# Designing a minibinder for a mixed polar and nonpolar surface on CutA

The site on the bacterial divalent-cation tolerance protein CutA posed a familiar chemical problem. A largely helical surface offered nonpolar side chains mixed in with acids, bases and backbone groups. Covering such a surface displaces water, so a binder has to fit the nonpolar parts while leaving the polar groups solvated or giving them new partners.

Target sequence: MSEHYVLFITTGSKEEADKISRGLVEDKLAFCVNAIPGIQSTYYWEGKIHVDEEFLLIVKTRKDRYDALETWVKINHSYEVPEIIALPIEQGLPAYLSGIDDWVTKKE

Starting binder, a helical design of 63 residues: SSEESRERLRRLHRRVVMNPDMSKRELRELIAEMRRMAPSMDDRNRELLFRVIALAESKIAAQ

This is the structural model for those sequences.
């Protein structure tokens, strides 16, 4: 039974993408993070439209780690309001999903 | 300072998340300590502190 999330987090630099990716895995908040450079983000903020080049982080974890993960990102992200959204993983390779479980629950 | 408070938050978050062996009493003592820190923090760090408190409370409820 799936209790797994895929999350999308954006960040503005390679340095921050590396910091977040490493920190989430080291703190057992995520099993795997893919970092995609060169995305274009178009958004409305403080009265105007912005267009920036950013990194997209694709994060795989358990649903029950979400609150701790979100808190970690809010503490460590340079943005005051970082983009963090989550979708349930409906299906996945069983061995991969078990890898998620094994890593993020090891010290619970 | 705000940066000192943020660094304390990082350590507190790791302590709550990464220490599976904390007893209910230890978690309650940590929560009390965190609540005492709250008045000295700016609004943003205080909000984050309360999120860490909620994580600790959730661990107590799970025991």
């Amino acid at each position: 039974m799936s209790e797994h999330y895929v999350l999308f987090i954006t960040t503005g630099s390679k340095e921050e993408a590396d910091k977040i990716s490493r920190g989430l895995v080291e703190d057992k908040l995520a099993f795997c993070v893919n970092a995609i450079p060169g995305i274009q983000s178009t958004y409305y903020w403080e009265g105007k439209i912005h267009v920036d080049e950013e990194f997209l982080l694709i994060v795989k974890t358990r649903k029950d780690r979400y609150d701790a993960l979100e808190t970690w990102v809010k503490i460590n992200h340079s943005y005051e309001v970082p983009e963090i959204i989550a979708l349930p993983i409906e299906q996945g390779l069983p061995a991969y999903l078990s890898g998620i479980d094994d890593w993020v629950t090891k010290k619970e | 300072s705000s940066e000192e408070s943020r660094e304390r938050l990082r350590r507190l978050h790791r302590r709550v998340v990464m220490n599976p062996d904390m007893s209910k009493r230890e978690l309650r003592e940590l929560i009390a300590e965190m609540r005492r820190m709250a008045p000295s923090m700016d609004d943003r760090n205080r909000e984050l502190l309360f999120r860490v408190i909620a994580l600790a409370e959730s661990k107590i409820a799970a025991q």

All structures and outcomes here were computed rather than measured, with each effect on binding inferred from a model of the complex and an assessment of its interface. Each variant was compared with the parent sequence, meaning the best design up to that point.

## 1. Arg6Tyr

Arg6Tyr was predicted to bind worse. In the binder's first helix, Arg6 had rested against target Ile75 and hydrogen-bonded to its backbone. Tyrosine probably could not reproduce that flexible reach, although the variant's placement was too uncertain to show what the ring did.

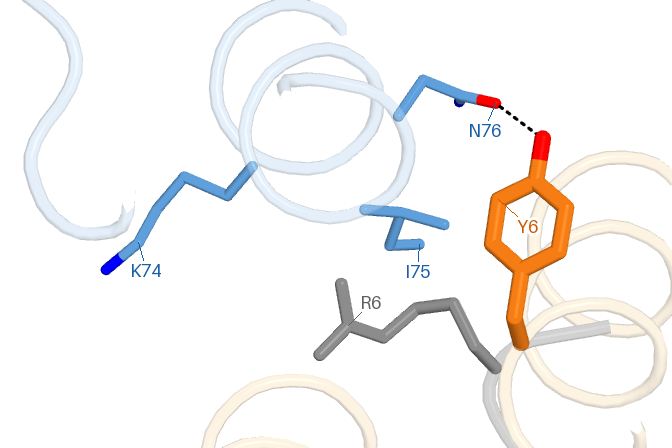
Arg6Tyr near target Lys74, Ile75 and Asn76, with the old side chain in gray, the new one in orange and target residues in blue. These views use one predicted model apiece and draw its polar contacts as dashes; some don't hold up in repeat predictions, and the text doesn't count them.

## 2. Leu9Arg, His13Met and Glu47Gln

Together, Leu9Arg, His13Met and Glu47Gln were computed to be highly unfavorable. Binder Leu9 had touched target Ile75, while His13 had nestled among target Leu29, Thr71, Trp72 and Ile75 and hydrogen-bonded to the Ala68 backbone. In helix 3, Glu47 had formed a salt bridge with target Lys74. No reliable complex emerged, so the effects of altered packing and altered charge could not be separated.

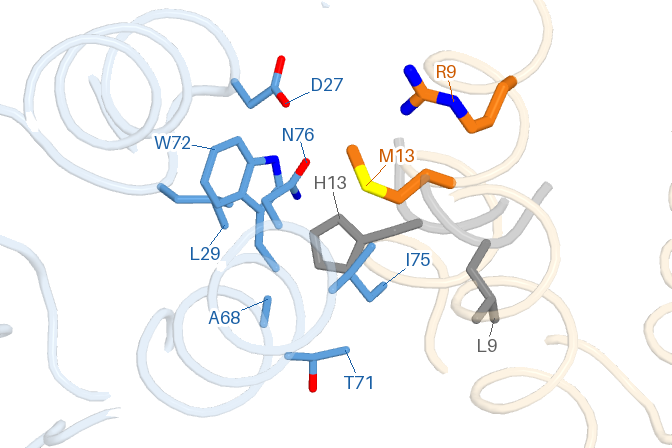
His13Met and Leu9Arg beside target Leu29, Ala68, Thr71, Trp72 and Ile75.

## 3. Leu9Asp, Pro20Phe and Lys59Arg

The variant carrying Leu9Asp, Pro20Phe and Lys59Arg was expected to be a much weaker binder. Pro20, in a binder loop, had met target Lys107, whereas Lys59 had no consistent partner. Putting a carboxylate where Leu9 had met nonpolar target Ile75 was one plausible cost, but the new geometry was uncertain.

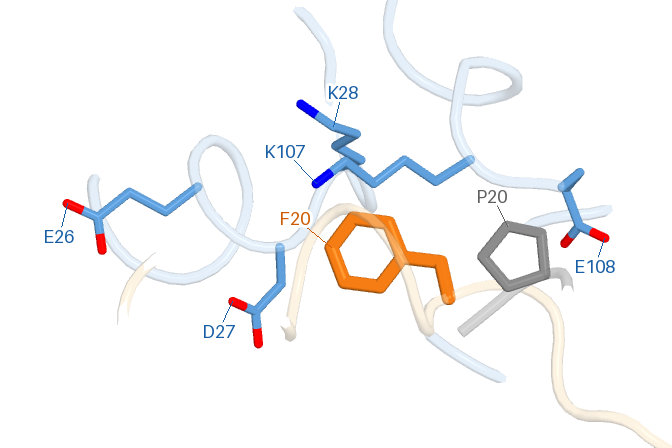
Pro20Phe, with the variant overlaid on the parent's pose, near target Glu26, Asp27, Lys28, Lys107 and Glu108.

## 4. Met18Glu

Met18Glu was predicted to be harmful. The methionine, in helix 1, had lain against target Asp27, so glutamate would bring like charges together. Repulsion was a reasonable inference, though the binder could not be positioned with confidence.

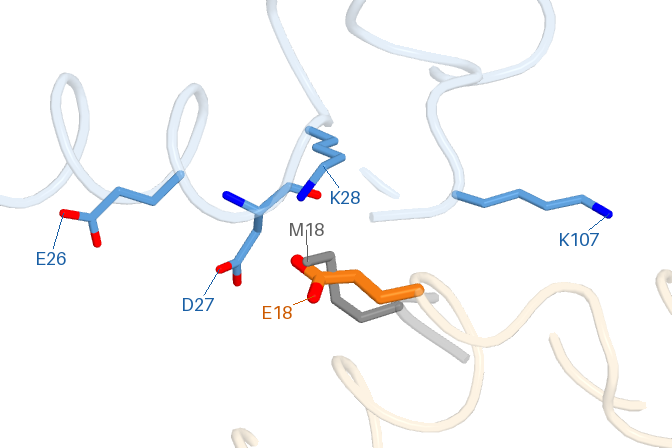
Met18Glu alongside target Glu26, Asp27, Lys28 and Lys107.

## 5. His13Phe, Glu26Asp and Leu48Ile

With His13Phe, Glu26Asp and Leu48Ile, the modelled interaction got stronger. Phe13 gave up histidine's backbone hydrogen bond but fitted against target Leu29, Ala68, Thr71, Trp72 and Ile75, a largely nonpolar patch suited to a phenyl ring. Ile48 kept leucine's contacts with target Lys74 and Ile75, and binder position 26 stayed out of the interface.

Elsewhere, binder Val17 gained contact with target Ala68, and Arg44 gained a hydrogen bond to the target's His77 backbone. Leu9 lost its packing against target Ile75, as did Arg10 against target Asn76. Phe13 offered an appealing explanation, but its contribution was not isolated. All three mutations entered the parent sequence.

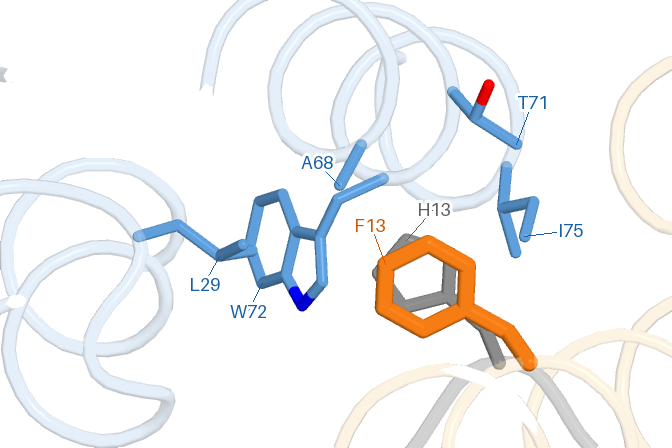
His13Phe among target Leu29, Ala68, Thr71, Trp72 and Ile75.

## 6. Leu9Glu, Arg44Met and Arg51Met

Combining Leu9Glu, Arg44Met and Arg51Met gave a design predicted to bind far worse. Arg44 had hydrogen-bonded to the target backbone at His77 and Tyr79 and leaned on Glu80, while Arg51 had paired with target Glu70. Methionine could replace neither polar role, and Glu9 introduced charge where leucine had grazed target Ile75. Without a trustworthy pose, all remained suspects.

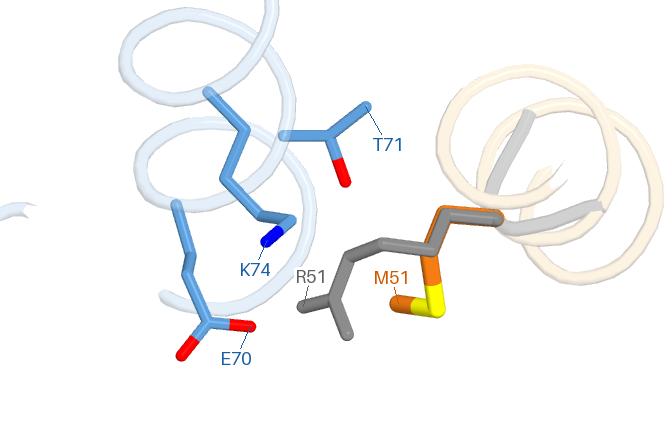
Arg51Met, with the variant superimposed on the parent's pose, near target Glu70, Thr71 and Lys74.

## 7. Arg51Gly

Arg51Gly was predicted to be harmless, with no clear gain, and was not kept. The salt bridge to target Glu70 and the contact with Lys74 disappeared, leaving glycine just brushing Thr71. The arginine apparently contributed little overall, as can happen when an ion pair competes with water.

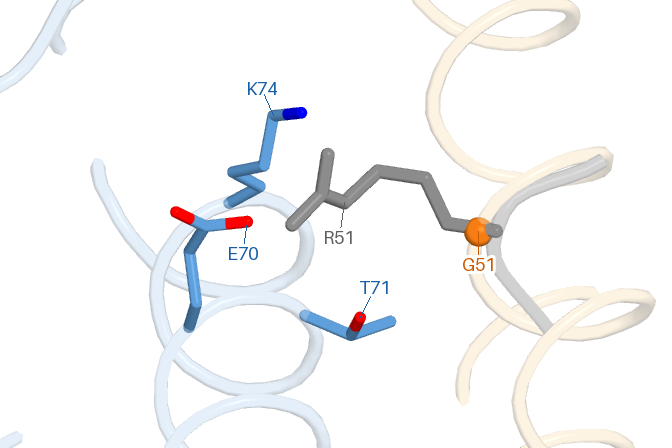
Arg51Gly opposite target Glu70, Thr71 and Lys74.

## 8. Arg51Ser

Arg51Ser was computed to be favorable and joined the parent sequence. Instead of reaching to target Glu70, serine sat against Thr71 and hydrogen-bonded to Lys74. A short hydroxyl side chain seemed to suit this spot, offering interactions that glycine lacked, even though binder Glu47 lost its salt bridge to the same lysine.

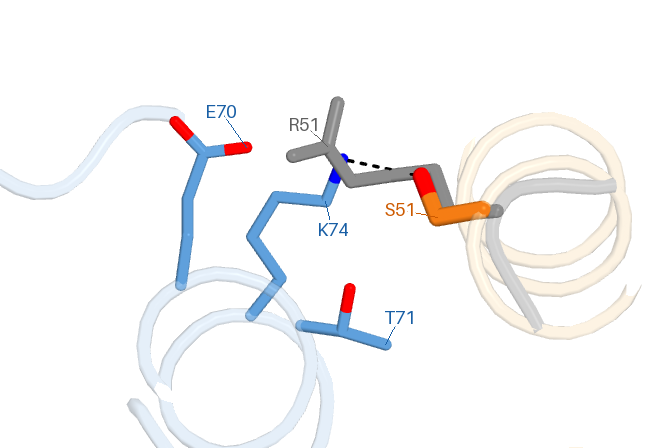
Arg51Ser with target Glu70, Thr71 and Lys74.

## 9. Lys24Ala and Glu47Asp

The design with Lys24Ala and Glu47Asp was predicted to bind better, and both mutations were carried forward. Where Glu47 had only skimmed target Lys74, the shorter Asp47 formed a salt bridge. Position 24, in helix 2, had no lasting target contact with either side chain. The recovered ion pair was therefore the likelier cause, although neither mutation was tested alone.

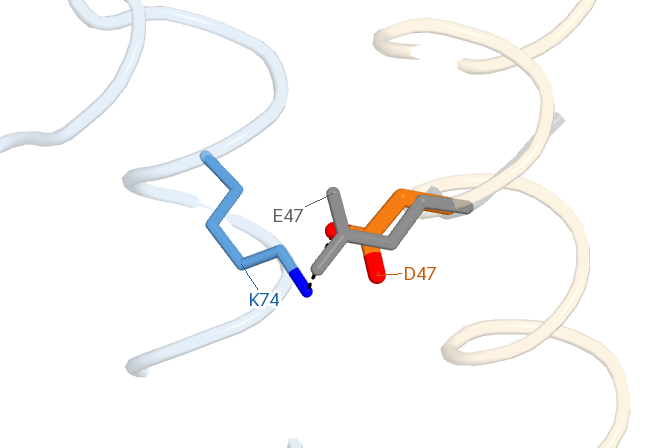
Glu47Asp next to target Lys74.

## 10. Leu55Lys

Leu55Lys made the modelled interaction much weaker. In helix 3, leucine had covered target Asp67, Ala68 and Thr71. The nearby aspartate might have looked inviting for lysine, but no dependable pose resulted, suggesting that nonpolar coverage mattered more than a possible charge pair.

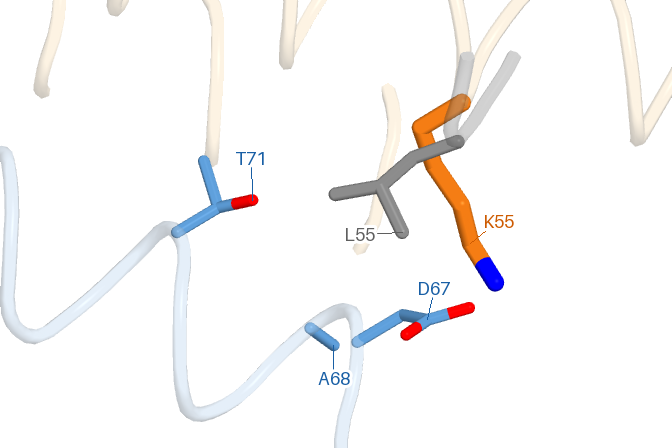
Leu55Lys facing target Asp67, Ala68 and Thr71.

## 11. Arg10His, Met18Thr and Ser51Tyr

As a set, Arg10His, Met18Thr and Ser51Tyr were predicted to be very harmful. Arg10 had lain along target Ile75 and hydrogen-bonded to Asn76, and Met18 had contacted target Asp27. Their shorter replacements may have fallen out of reach, while tyrosine was unlikely to copy serine's close hydrogen bond to target Lys74. The model was too uncertain to decide.

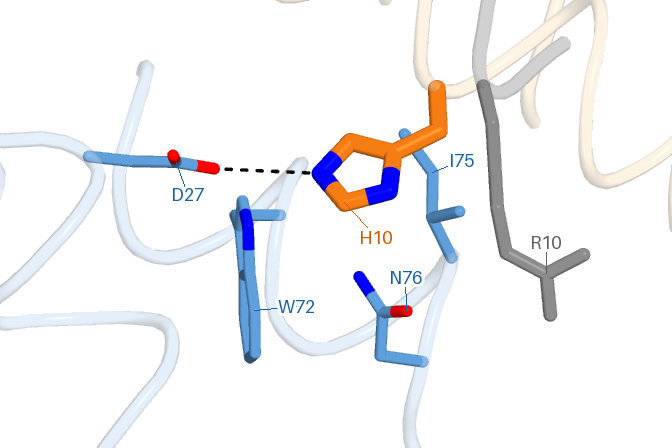
Arg10His near target Asp27, Trp72, Ile75 and Asn76.

## 12. Phe13Trp, Val52Glu and Leu55Lys

A far weaker binder was expected from Phe13Trp, Val52Glu and Leu55Lys. Trp13 hydrogen-bonded to the target's Ala68 backbone but lost Leu29. Glu52 hydrogen-bonded to target Thr71, which valine had scarcely reached, and Lys55 retained only a glancing contact with that threonine.

Binder Leu9 and Arg14 gained packing, and Val17 shifted from target Ala68 to Leu29, but Arg6 and Arg10 no longer lay against target Ile75. New hydrogen bonds did not rescue the design. Since Leu55Lys alone had been computed to be very unfavorable, the other mutations could not be judged individually.

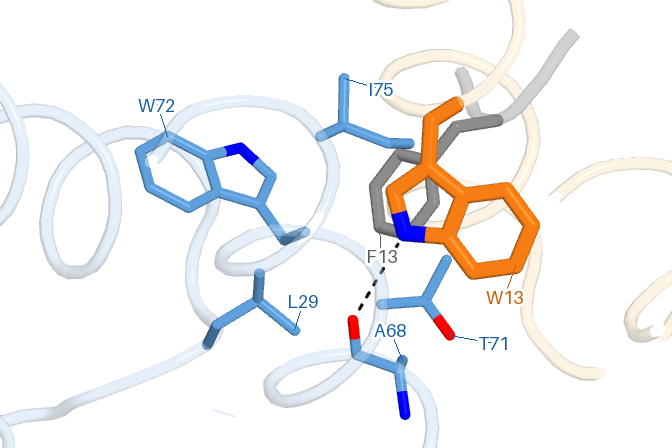
Phe13Trp amid target Leu29, Ala68, Thr71, Trp72 and Ile75.

## 13. Arg6Phe, Ser51Leu and Leu55Lys

Arg6Phe, Ser51Leu and Leu55Lys were computed to be strongly unfavorable in combination. Phenylalanine and leucine removed the groups that had hydrogen-bonded to the target's Ile75 backbone and to Lys74, respectively. The binding geometry was unresolved, and Leu55Lys could have accounted for the decline by itself.

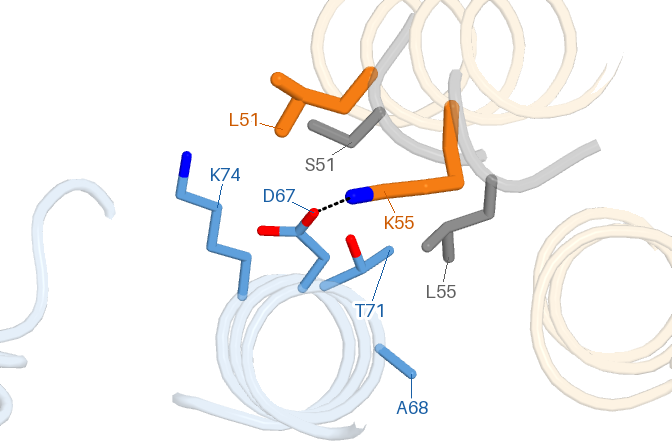
Leu55Lys and Ser51Leu across from target Asp67, Ala68, Thr71 and Lys74.

## 14. Glu3Ala and Met18Phe

After Glu3Ala and Met18Phe, the modelled interaction was essentially unchanged, and the parent sequence stayed. Binder position 3 had no regular partner before or after. Phe18 kept the contact with target Asp27 and added Leu29, but binder Phe13 lost Leu29, so packing may simply have been redistributed.

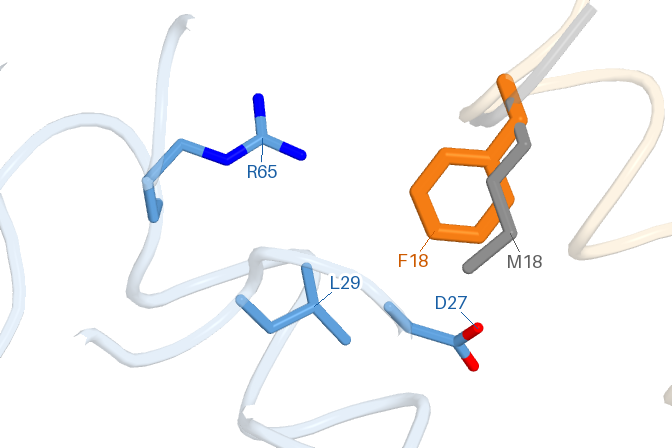
Met18Phe beside target Asp27, Leu29 and Arg65.

## 15. Glu57Gln

Glu57Gln was predicted to bind about as well as the parent sequence and was not adopted. Neither side chain at this helix 3 position engaged the target consistently, which fitted the indifference to its charge.

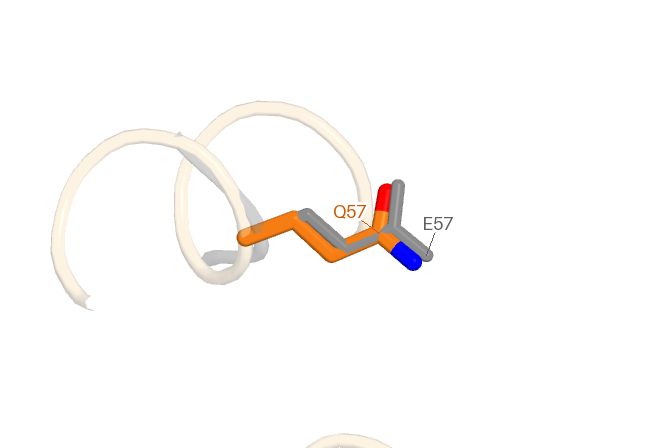
Glu57Gln, with no target residue near enough to be drawn.

## 16. Arg6Met and Arg44Lys

The modelled interaction got far weaker with Arg6Met and Arg44Lys. Met6 still touched target Ile75 but lacked the backbone hydrogen bond. Lys44 lost the bonds to the target's His77 and Tyr79 backbone and hardly reached Glu80. Keeping packing at one position and charge at the other was insufficient, suggesting that arginine's broad, hydrogen-donating guanidinium group mattered at one or both.

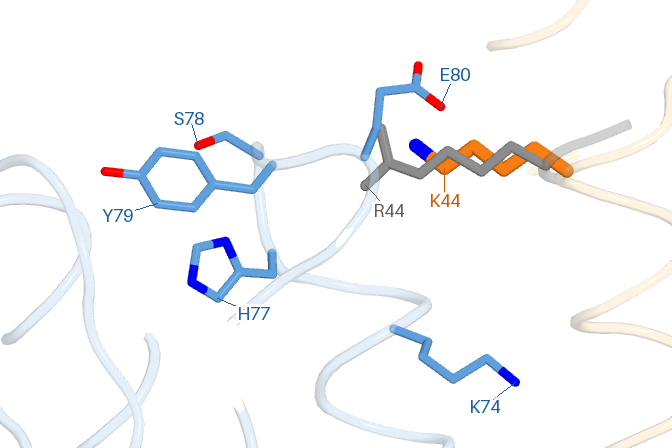
Arg44Lys near target Lys74, His77, Ser78, Tyr79 and Glu80.

## 17. Arg10Lys and Leu55Val

Pairing Arg10Lys with Leu55Val was predicted to be severely harmful. Lys10 stayed against target Ile75 but lost the hydrogen bond to Asn76. Val55 kept target Asp67 and Ala68 but fell short of Thr71. Both mutations preserved chemical class while shortening the side chain, and either loss could have been responsible.

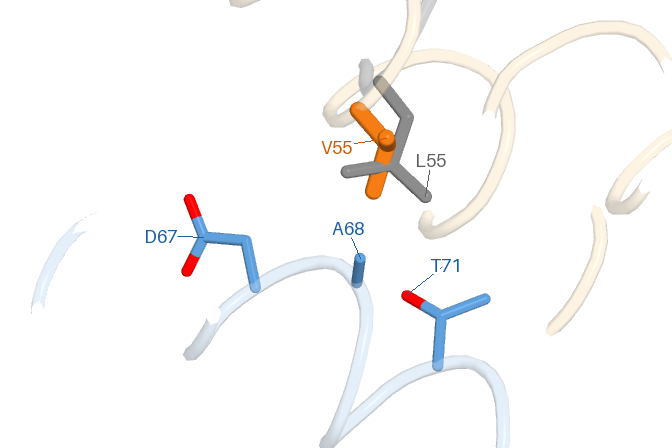
Leu55Val with target Asp67, Ala68 and Thr71.

## 18. Asp47Asn and Ile48Val

The Asp47Asn and Ile48Val variant was expected to be a weaker binder. Asn47 replaced the salt bridge to target Lys74 with a hydrogen bond, while Val48 still met target Lys74 and Ile75. Lost charge attraction was a plausible reason, though valine's smaller surface may also have contributed.

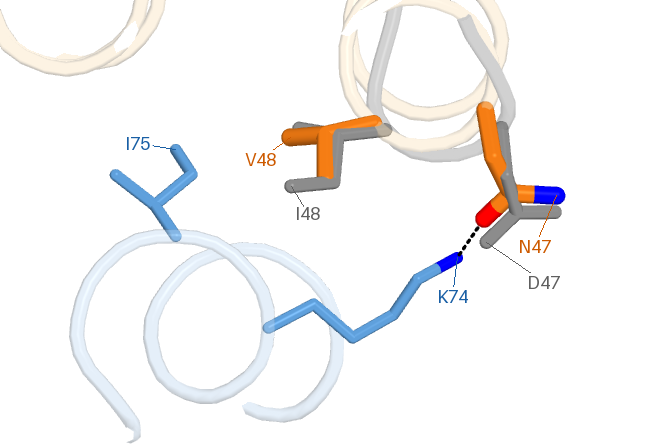
Ile48Val and Asp47Asn beside target Lys74 and Ile75.

## 19. Arg14Lys and Ser51Thr

With Arg14Lys and Ser51Thr, the design was predicted to bind much worse. Arg14's salt bridge with target Asp27 dwindled to a marginal contact. Thr51 only grazed target Thr71 and Lys74, without serine's hydrogen bond. Lysine's shorter reach or threonine's extra methyl group may have spoiled the geometry.

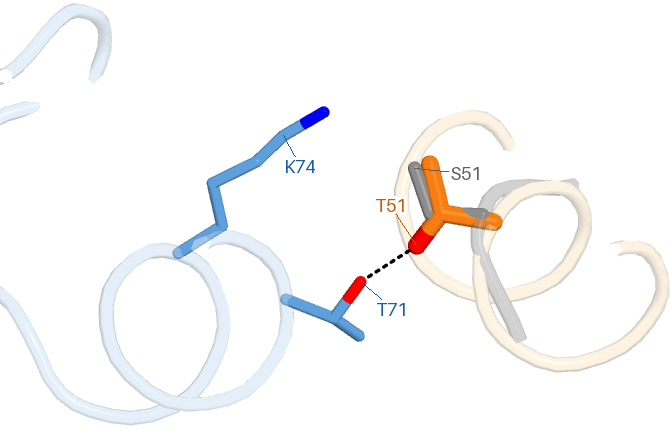
Ser51Thr next to target Thr71 and Lys74.

## What this target wants from a binder

The best design was variant 9, predicted to bind far better than the start and modelled with a confident interface. It carried His13Phe, Lys24Ala, Glu26Asp, Glu47Asp, Leu48Ile and Arg51Ser.

Final sequence: SSEESRERLRRLFRRVVMNPDMSARDLRELIAEMRRMAPSMDDRNRDILFSVIALAESKIAAQ

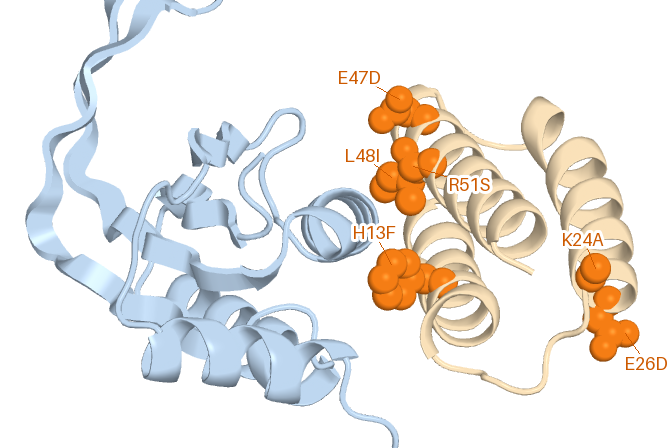
The final complex, with the target in pale blue, the binder in pale orange and side chains that differ from the start as orange spheres.

The predictions favored nonpolar coverage of the target helix running through Ala68, Thr71 and Ile75, supplied by binder Phe13, Val17, Ile48 and Leu55. Around it, they favored arginines with specific target partners: Arg6 for the Ile75 backbone, Arg10 for Asn76, Arg14 for Asp27, and Arg44 for the His77 and Tyr79 backbone. Target Lys74 was best served by short polar side chains, the binder's Asp47 and Ser51.

The clearest things to avoid in the binder, from single mutations, were tyrosine at 6, glutamate at 18 and lysine at 55. Combined mutations argued more tentatively against charge at 9, lysine at 10, 14 or 44, a neutral residue at 47, valine at 48 or 55, and anything bulkier than serine at 51. In these models, a side chain's reach and hydrogen-bonding geometry appeared to matter along with its chemical class.